Engineer: The target is eL30, a protein of the large ribosomal subunit, from Pentapetalae.

Target sequence: MVAAKKTKKTHESINSRLALVMKSGKFTLGYKTVLESLRSNKGKLIIIANNCPPLRKSEIEYYAMLAKVGVHHYNGNNVDLGTACGKYFRVCCLSIIDAGDSDIIKSIPGDH

Starting minibinder, 75 residues: PSPEEREVLRLLPEGLRAQFRRIVRRYKREAYREIAREARGPEDAERIARRYAREHRKLLRRFARPVRERRAAAQ

This is the structural model for those sequences.
């Protein structure tokens, strides 16, 4: 008997928007550069994988609150988010500096 | 609360002060939990705690600087 498998349809619209940012926009991946983007007011939207360590997540949320930048909690782990970014490595968080042709910032404004 | 936390709290709009307090409390709680998990003795715990405190002060000071500059320019 084949066990019920999870579909990934809930990630497709955000994944497509992310792929377009990766092709046409500006971004940074990883904890250190995400914080730097917030310190320098370059980040416009932060995306955090669901398995980001709690302290790291709390710190990113803190920086974002102070910078008035939205945070989206991605419905996937750092492997899923890395794949969505077109990378062969895990991405625990990322900062979108310029959405390029993507409407991701308008479509995914982040938590308030 | 530290002097830096009090300064930022005073600079924030009233409507954001409760959110700020909640976020700071959560951050400190997560830092304490990480210290408890990672430290290999009292000296290590103190070293890690001092690092978190330094980073936290830097964050608070970076926020306060732009707000002070805006207020000075308005006066």
């Amino acid at each position: 008997m084949v066990a019920a498998k999870k579909t990934k349809k809930t990630h497709e619209s955000i994944n497509s928007r992310l792929a377009l940012v990766m092709k046409s926009g500006k971004f940074t991946l990883g904890y250190k550069t995400v914080l730097e983007s917030l310190r320098s007011n370059k980040g416009k939207l932060i995306i955090i994988a669901n398995n980001c360590p709690p302290l790291r997540k709390s710190e990113i949320e803190y920086y974002a609150m102070l910078a008035k930048v939205g945070v989206h909690h991605y419905n996937g782990n750092n492997v899923d988010l890395g794949t969505a970014c077109g990378k062969y490595f895990r991405v625990c968080c990322l900062s979108i500096i310029d959405a390029g042709d993507s409407d991701i910032i308008k479509s995914i404004p982040g938590d308030h | 609360p530290s002097p830096e936390e009090r300064e930022v709290l005073r600079l924030l709009p009233e409507g954001l002060r409760a959110q700020f307090r909640r976020i700071v409390r959560r951050y400190k709680r997560e830092a304490y939990r990480e210290i408890a998990r990672e430290a290999r003795g009292p000296e290590d715990a103190e070293r890690i705690a001092r690092r978190y405190a330094r980073e936290h002060r830097k964050l608070l000071r970076r926020f306060a600087r732009p707000v002070r500059e805006r207020r000075a320019a308005a006066q």

Where is the site?

Analyst: It covers the target's helix from Pro54 to Ala67, the following loop and strand, and the C-terminal tail. Every structure and outcome here is a computed prediction about that interface, not a measurement.

Engineer: The first candidate changes binder Leu16 to Asp, Gln19 to Arg and Val67 to Ala. On helix 2, Leu16 grazes target Met65 and Gln19 rests against it; Val67, on helix 3, has no lasting contact. Might this be expected to bind more poorly?

Analyst: No, it is predicted to bind far better, and it becomes the parent for further substitutions. Arg19 keeps target Met65 and adds packing and a backbone hydrogen bond with His112. Asp16 skims target Met65 and Lys68, while Ala67 stays clear. Reaching the tail plausibly helps, though the three changes come together.

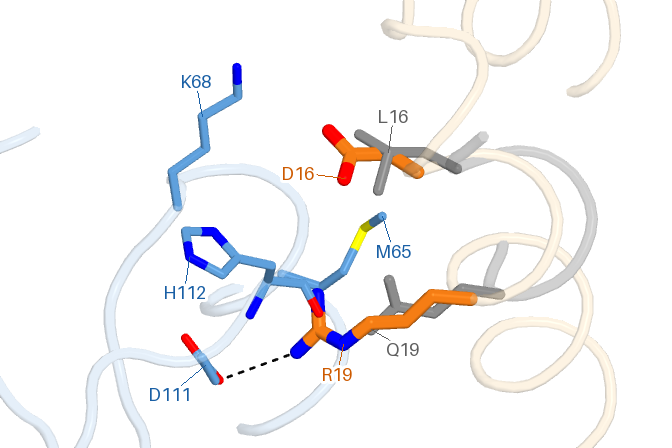
Gln19 to Arg and Leu16 to Asp, with old side chains gray, new ones orange, and target Met65, Lys68, Asp111 and His112 blue. Dashes in these pictures mark polar contacts in a single prediction; the text goes by what most predictions agree on, which may be fewer bonds.

Engineer: Next is Arg19 to Val, replacing that link to target Met65 and His112. What happens to binding?

Analyst: Predicted binding falls sharply, and no reliable pose emerges. Valine is short and has no side-chain hydrogen-bond donor, suggesting that arginine's reach and polar tip matter.

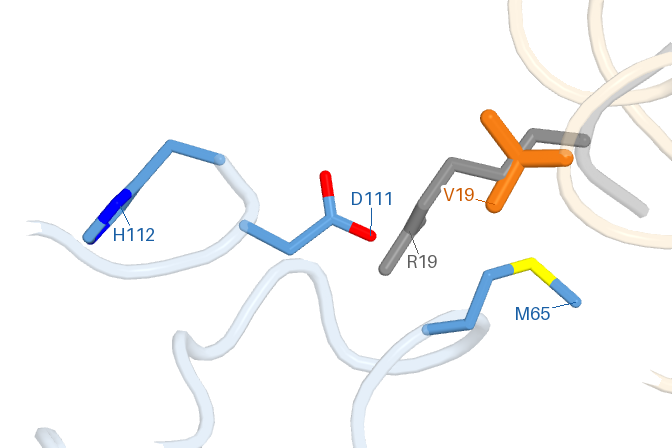
Arg19 to Val, beside target Met65, Asp111 and His112.

Engineer: Assume Val8 to Glu, Phe20 to Tyr and Phe63 to Gln. Val8, on helix 1, brushes target Leu66; Phe20 covers target Tyr62, Met65 and Leu66; Phe63 meets target Tyr63, Leu66 and Ala67. Is binding predicted to drop?

Analyst: Yes, steeply, with no dependable placement. Adding polarity against a largely hydrophobic patch may be the cost, but no single substitution can be blamed.

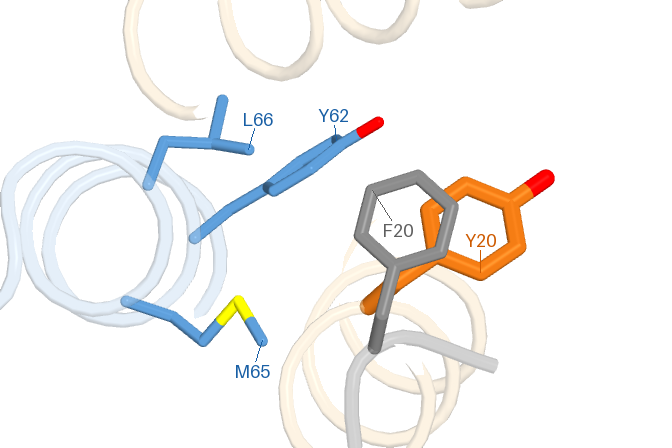
Phe20 to Tyr, overlaid on the parent's pose, with target Tyr62, Met65 and Leu66.

Engineer: Is Pro13 to Gln favourable or unfavourable? This loop residue only grazes target Lys68.

Analyst: Strongly unfavourable in the prediction, which leaves the pose uncertain. So faint a contact doesn't explain that; proline's rigidity may help position helix 2.

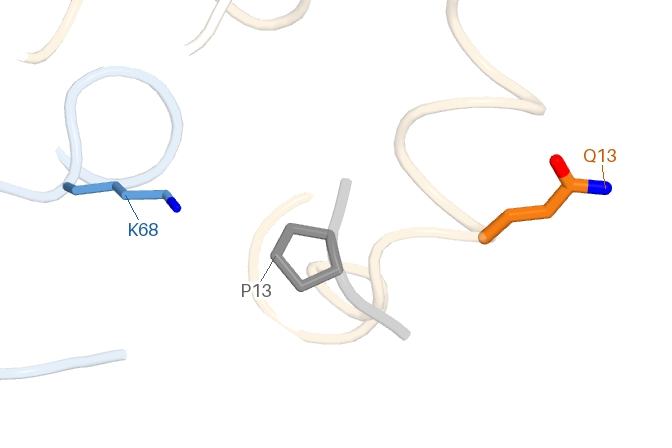
Pro13 to Gln, overlaid on the parent's pose, near target Lys68.

Engineer: Might Phe20 to Leu, on helix 2 against target Tyr62, Met65 and Leu66, be expected to weaken binding?

Analyst: Yes, poorer binding is expected. Leucine touches the same residues, and binder Asp16 settles against target Met65. The broader aromatic ring probably fills this surface better.

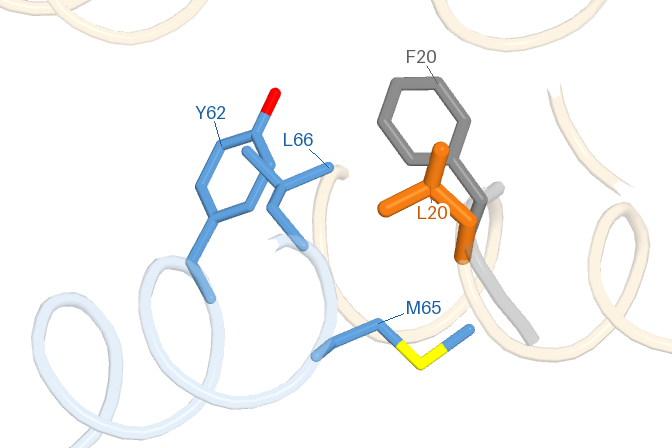
Phe20 to Leu, against target Tyr62, Met65 and Leu66.

Engineer: Now take Phe20 to Trp, Ile23 to Met and Arg62 to Gln. Ile23 shares target Tyr62 and Met65 with Phe20, while binder Arg62 lies against the like-charged target Arg39. What happens?

Analyst: Computed binding decreases greatly, without a trustworthy pose. Bulkier tryptophan or more flexible methionine could spoil the packing, outweighing any relief of charge repulsion.

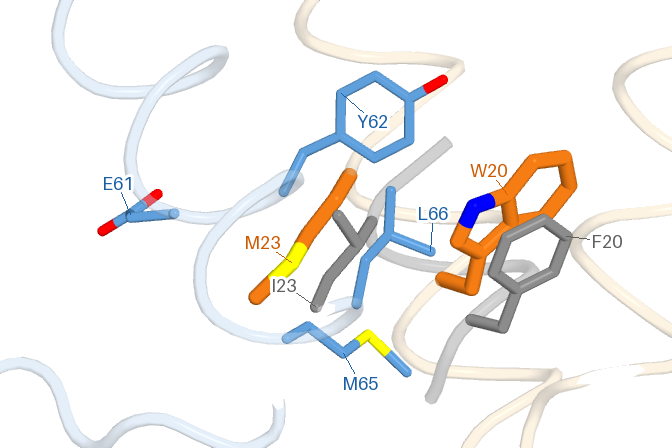
Phe20 to Trp and Ile23 to Met, with target Glu61, Tyr62, Met65 and Leu66.

Engineer: Suppose Pro13 to Trp, Ala31 to Tyr and Phe63 to Val. The first two lightly touch target Lys68 and Leu55 respectively, and Phe63 sits on target Tyr63, Leu66 and Ala67. Is a drop predicted?

Analyst: Yes, a large one, and the binder has no convincing placement. Losing proline may suffice, as with glutamine there, though added bulk at 31 or the missing ring at 63 could contribute.

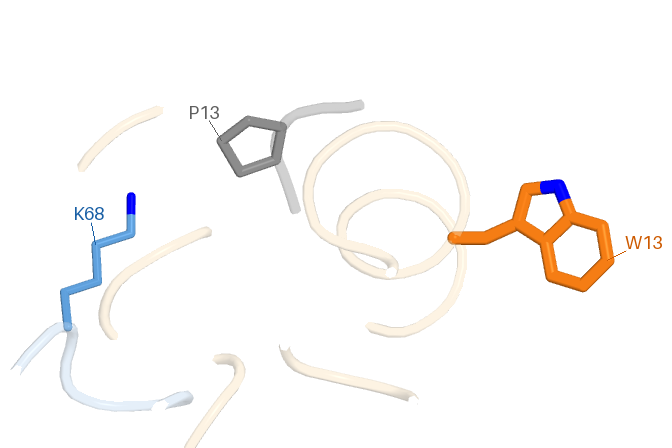
Pro13 to Trp, overlaid on the parent's pose, near target Lys68.

Engineer: State whether Pro66 to Val is favourable or unfavourable. This helix 3 proline makes no persistent target contact.

Analyst: Favourable, with far better predicted binding, so this becomes the parent. Val66 packs against target Tyr63 and the pose shifts. Binder Arg22 gains a salt bridge to target Asp111, Arg19 a hydrogen bond to target Val69's backbone, and Asp16 packing with target Met65. Binder Phe20, Val24 and Tyr27 release target Leu66, Tyr62 and Glu59 respectively. Removing proline may regularize the helix while adding a hydrophobic contact.

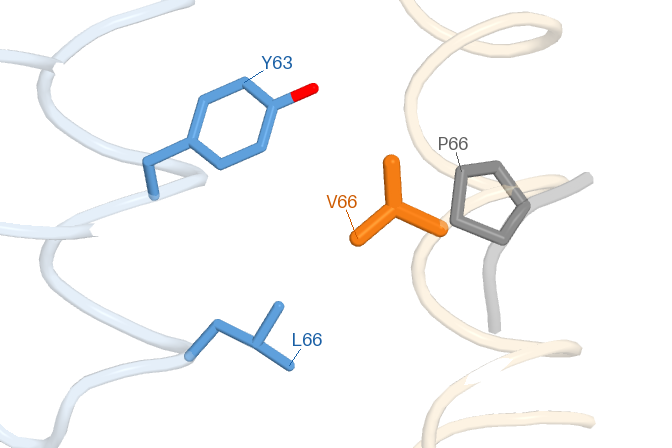
Pro66 to Val, with the old binder overlaid on the new pose, near target Tyr63 and Leu66.

Engineer: Might a candidate with Phe20 to Leu, Tyr52 to Ile and Arg70 to Val be expected to bind more poorly? Phe20 now touches target Tyr62 and Met65, Tyr52 meets target Pro54, and Arg70 lies against target Leu66, hydrogen-bonding to its backbone.

Analyst: Yes, weaker binding is expected. Leu20 keeps its partners, but Ile52 disengages and Val70 only brushes target Leu66. Binder Glu30 and Glu34 lose packing with target Lys57 and Pro54 respectively. The cost may be shared, though Leu20 alone also hurts the earlier parent.

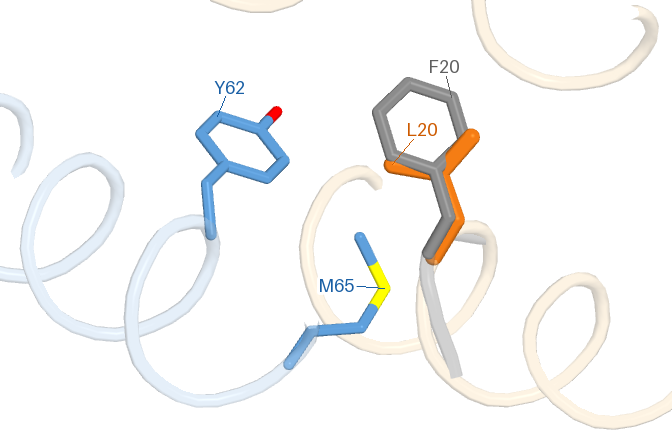
Phe20 to Leu, against target Tyr62 and Met65.

Engineer: What happens with Arg22 to Leu? This helix 2 arginine pairs with target Asp111 and hydrogen-bonds to the backbone of target His112.

Analyst: Predicted binding decreases. Leucine holds no stable contact, presumably because a short, nonpolar side chain cannot engage the tail's carboxylate and backbone.

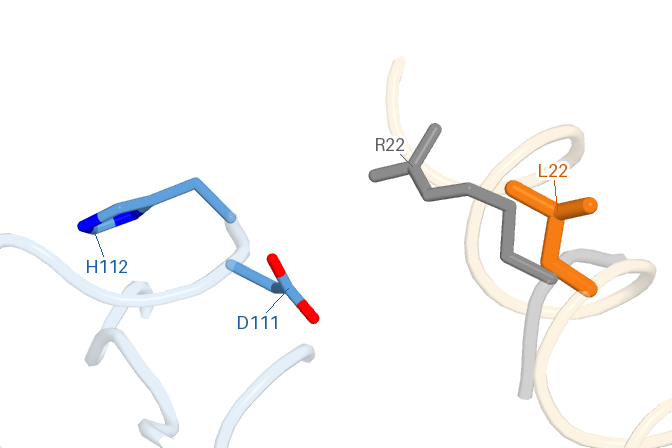
Arg22 to Leu, with target Asp111 and His112.

Engineer: Assume Leu59 to Val, on helix 3 against target Leu55, Ser58, Glu59 and Tyr62. Is binding predicted to drop?

Analyst: No, it's predicted to stay about level, and the parent is kept. Valine retains all but target Ser58. Binder Arg22 loses its tail bonds and Arg19 its bond to target Val69, while binder Val24 regains target Tyr62. Repacking may compensate, so those bonds seem dispensable in some arrangements.

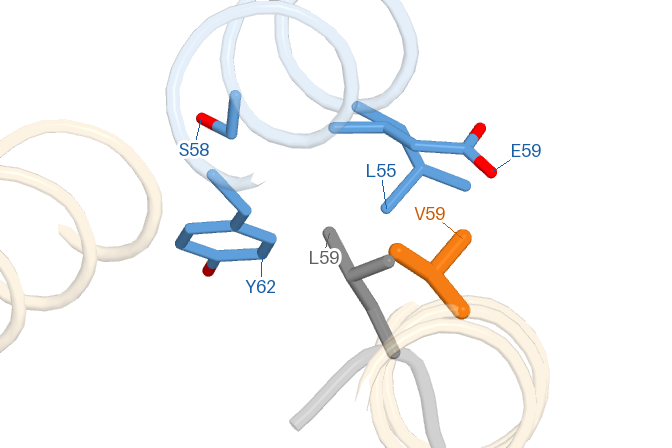
Leu59 to Val, among target Leu55, Ser58, Glu59 and Tyr62.

Engineer: Are Asp16 to Gln, Leu59 to Phe and Arg70 to Ala favourable or unfavourable together? Asp16 touches target Met65 and pairs with target Lys68, Leu59 has the contacts just described, and Arg70 holds target Leu66.

Analyst: They look neutral in the prediction and aren't carried forward. Gln16 trades the salt bridge for a hydrogen bond to target Met65's backbone, Phe59 meets target Glu59, Tyr62 and Tyr63, and Ala70 loses contact. Gains and losses may cancel.

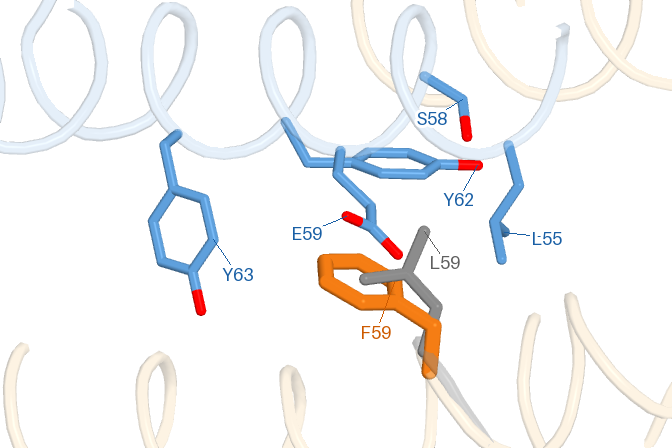
Leu59 to Phe, among target Leu55, Ser58, Glu59, Tyr62 and Tyr63.

Engineer: Might Asp16 to Glu, Arg26 to Met and Leu59 to Asp be expected to weaken binding? Asp16 and Leu59 start with those same partners; Arg26 forms a salt bridge with target Glu61 and leans on target His73.

Analyst: Yes, far poorer binding is expected. Glu16 keeps target Lys68, but Met26 merely skims target Ser58. Asp59 bonds with target Arg39 and Tyr63 yet approaches the negative target Glu59. The pose shifts, and binder Arg19 and Arg22 lose their bonds to target Asp111. Charge at a packing position and lost salt bridges are both plausible causes.

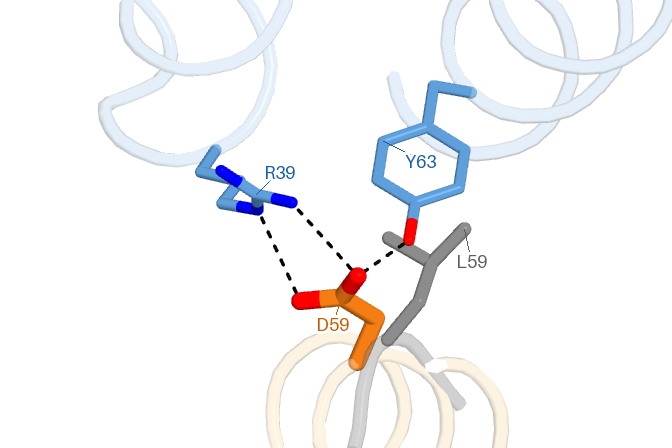
Leu59 to Asp, with the old binder overlaid on the new pose, near target Arg39 and Tyr63.

Engineer: Consider Arg22 to Tyr, replacing the partner of target Asp111 and His112. What happens to binding?

Analyst: Modelled binding decreases. Tyrosine finds no lasting partner. Binder Arg19 exchanges its backbone bonds with target Val69 and Asp111 for a salt bridge to target Glu61, and binder Ile23 loses target Met65. As with leucine, the missing positive charge probably loosens the hold on the tail.

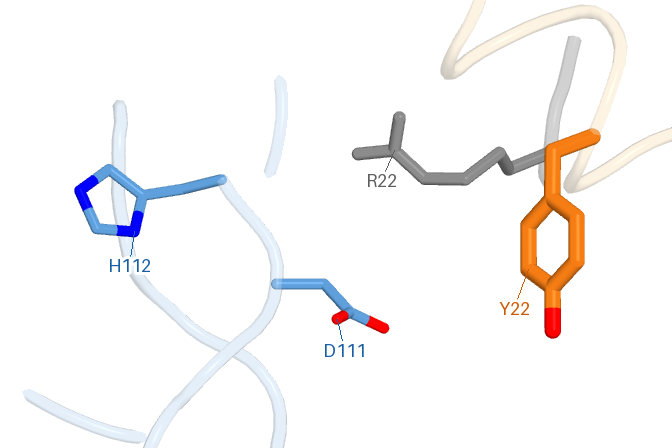
Arg22 to Tyr, with target Asp111 and His112.

Engineer: Assume Leu59 to Tyr, where leucine meets target Leu55, Ser58, Glu59 and Tyr62. Is a drop predicted?

Analyst: Yes, binding is predicted to drop. Tyrosine keeps only target Glu59 and Tyr62, and binder Arg26 nears the like-charged target Lys57. Phenylalanine is tolerated, albeit alongside other substitutions, so the hydroxyl may matter more than ring size.

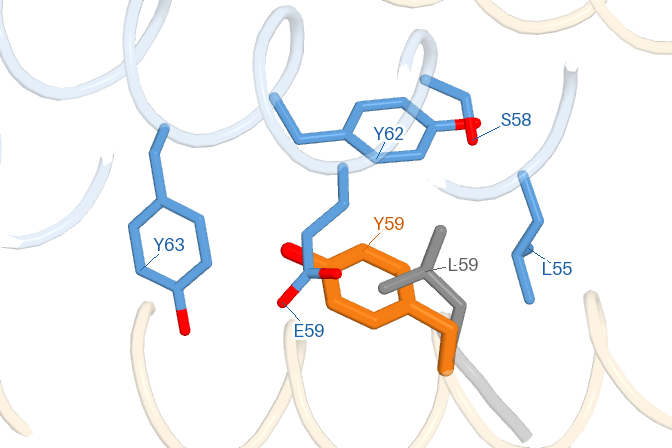
Leu59 to Tyr, among target Leu55, Ser58, Glu59, Tyr62 and Tyr63.

Engineer: Are Arg6 to Glu and Val8 to Ala in helix 1, plus Arg40 to Gly in a loop, favourable or unfavourable? None consistently touches the target.

Analyst: Neither; predicted binding is similar, and the parent stays. The replacements also remain off the interface, which likely explains the tolerance.

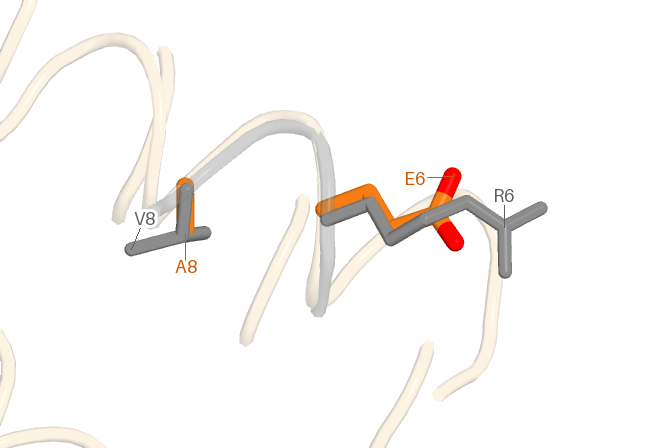
Arg6 to Glu and Val8 to Ala, with no target residue near enough to draw.

Engineer: Might the Val66 to Ile candidate be expected to bind more poorly? That valine sits against target Tyr63.

Analyst: No, binding is predicted to be similar. Isoleucine rests on the same ring, and its extra carbon apparently adds little, so valine stays.

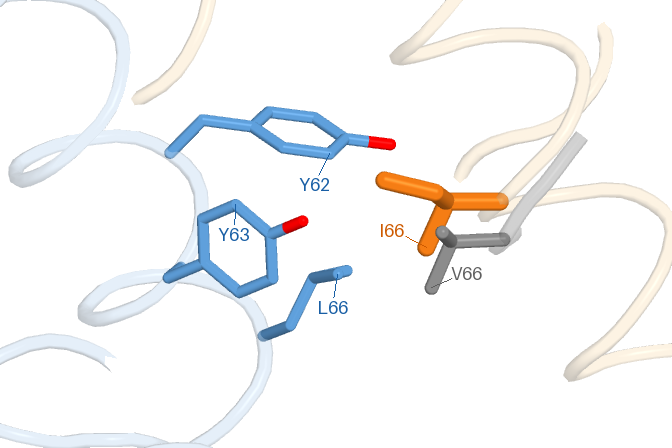
Val66 to Ile, near target Tyr62, Tyr63 and Leu66.

Engineer: Which design is best overall?

Analyst: The one carrying Leu16 to Asp, Gln19 to Arg, Pro66 to Val and Val67 to Ala. Its interface is confidently modelled, and its predicted binding is far better than the start's.

Final sequence: PSPEEREVLRLLPEGDRARFRRIVRRYKREAYREIAREARGPEDAERIARRYAREHRKLLRRFARVARERRAAAQ

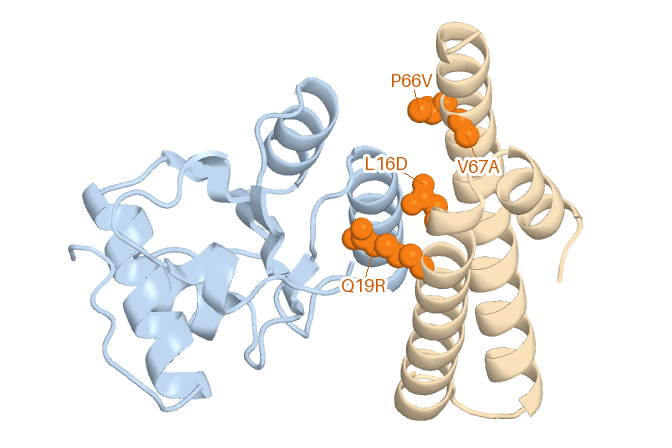
The final complex, with the target pale blue, the binder pale orange and side chains that differ from the start as orange spheres.

Engineer: What does this target want from a binder?

Analyst: The predictions favour hydrophobic packing over target Tyr62, Tyr63, Met65 and Leu66, supplied by binder Phe20, Ile23, Leu59, Phe63 and Val66. On the binder, position 20 prefers phenylalanine to leucine, 59 accepts leucine or valine, and 66 suits valine or isoleucine over proline.

Around that patch, they favour long, positive side chains: binder Arg19 and Arg22 reach the target's tail at Asp111 and His112. Binder Arg26 pairs with target Glu61, although it, Ile23 and Phe63 change only in combinations, so their individual worth is uncertain.

They argue against replacing binder Pro13, putting uncharged residues at 19 or 22, placing tyrosine at 59 and, less certainly, introducing other polar or charged groups into the central packing.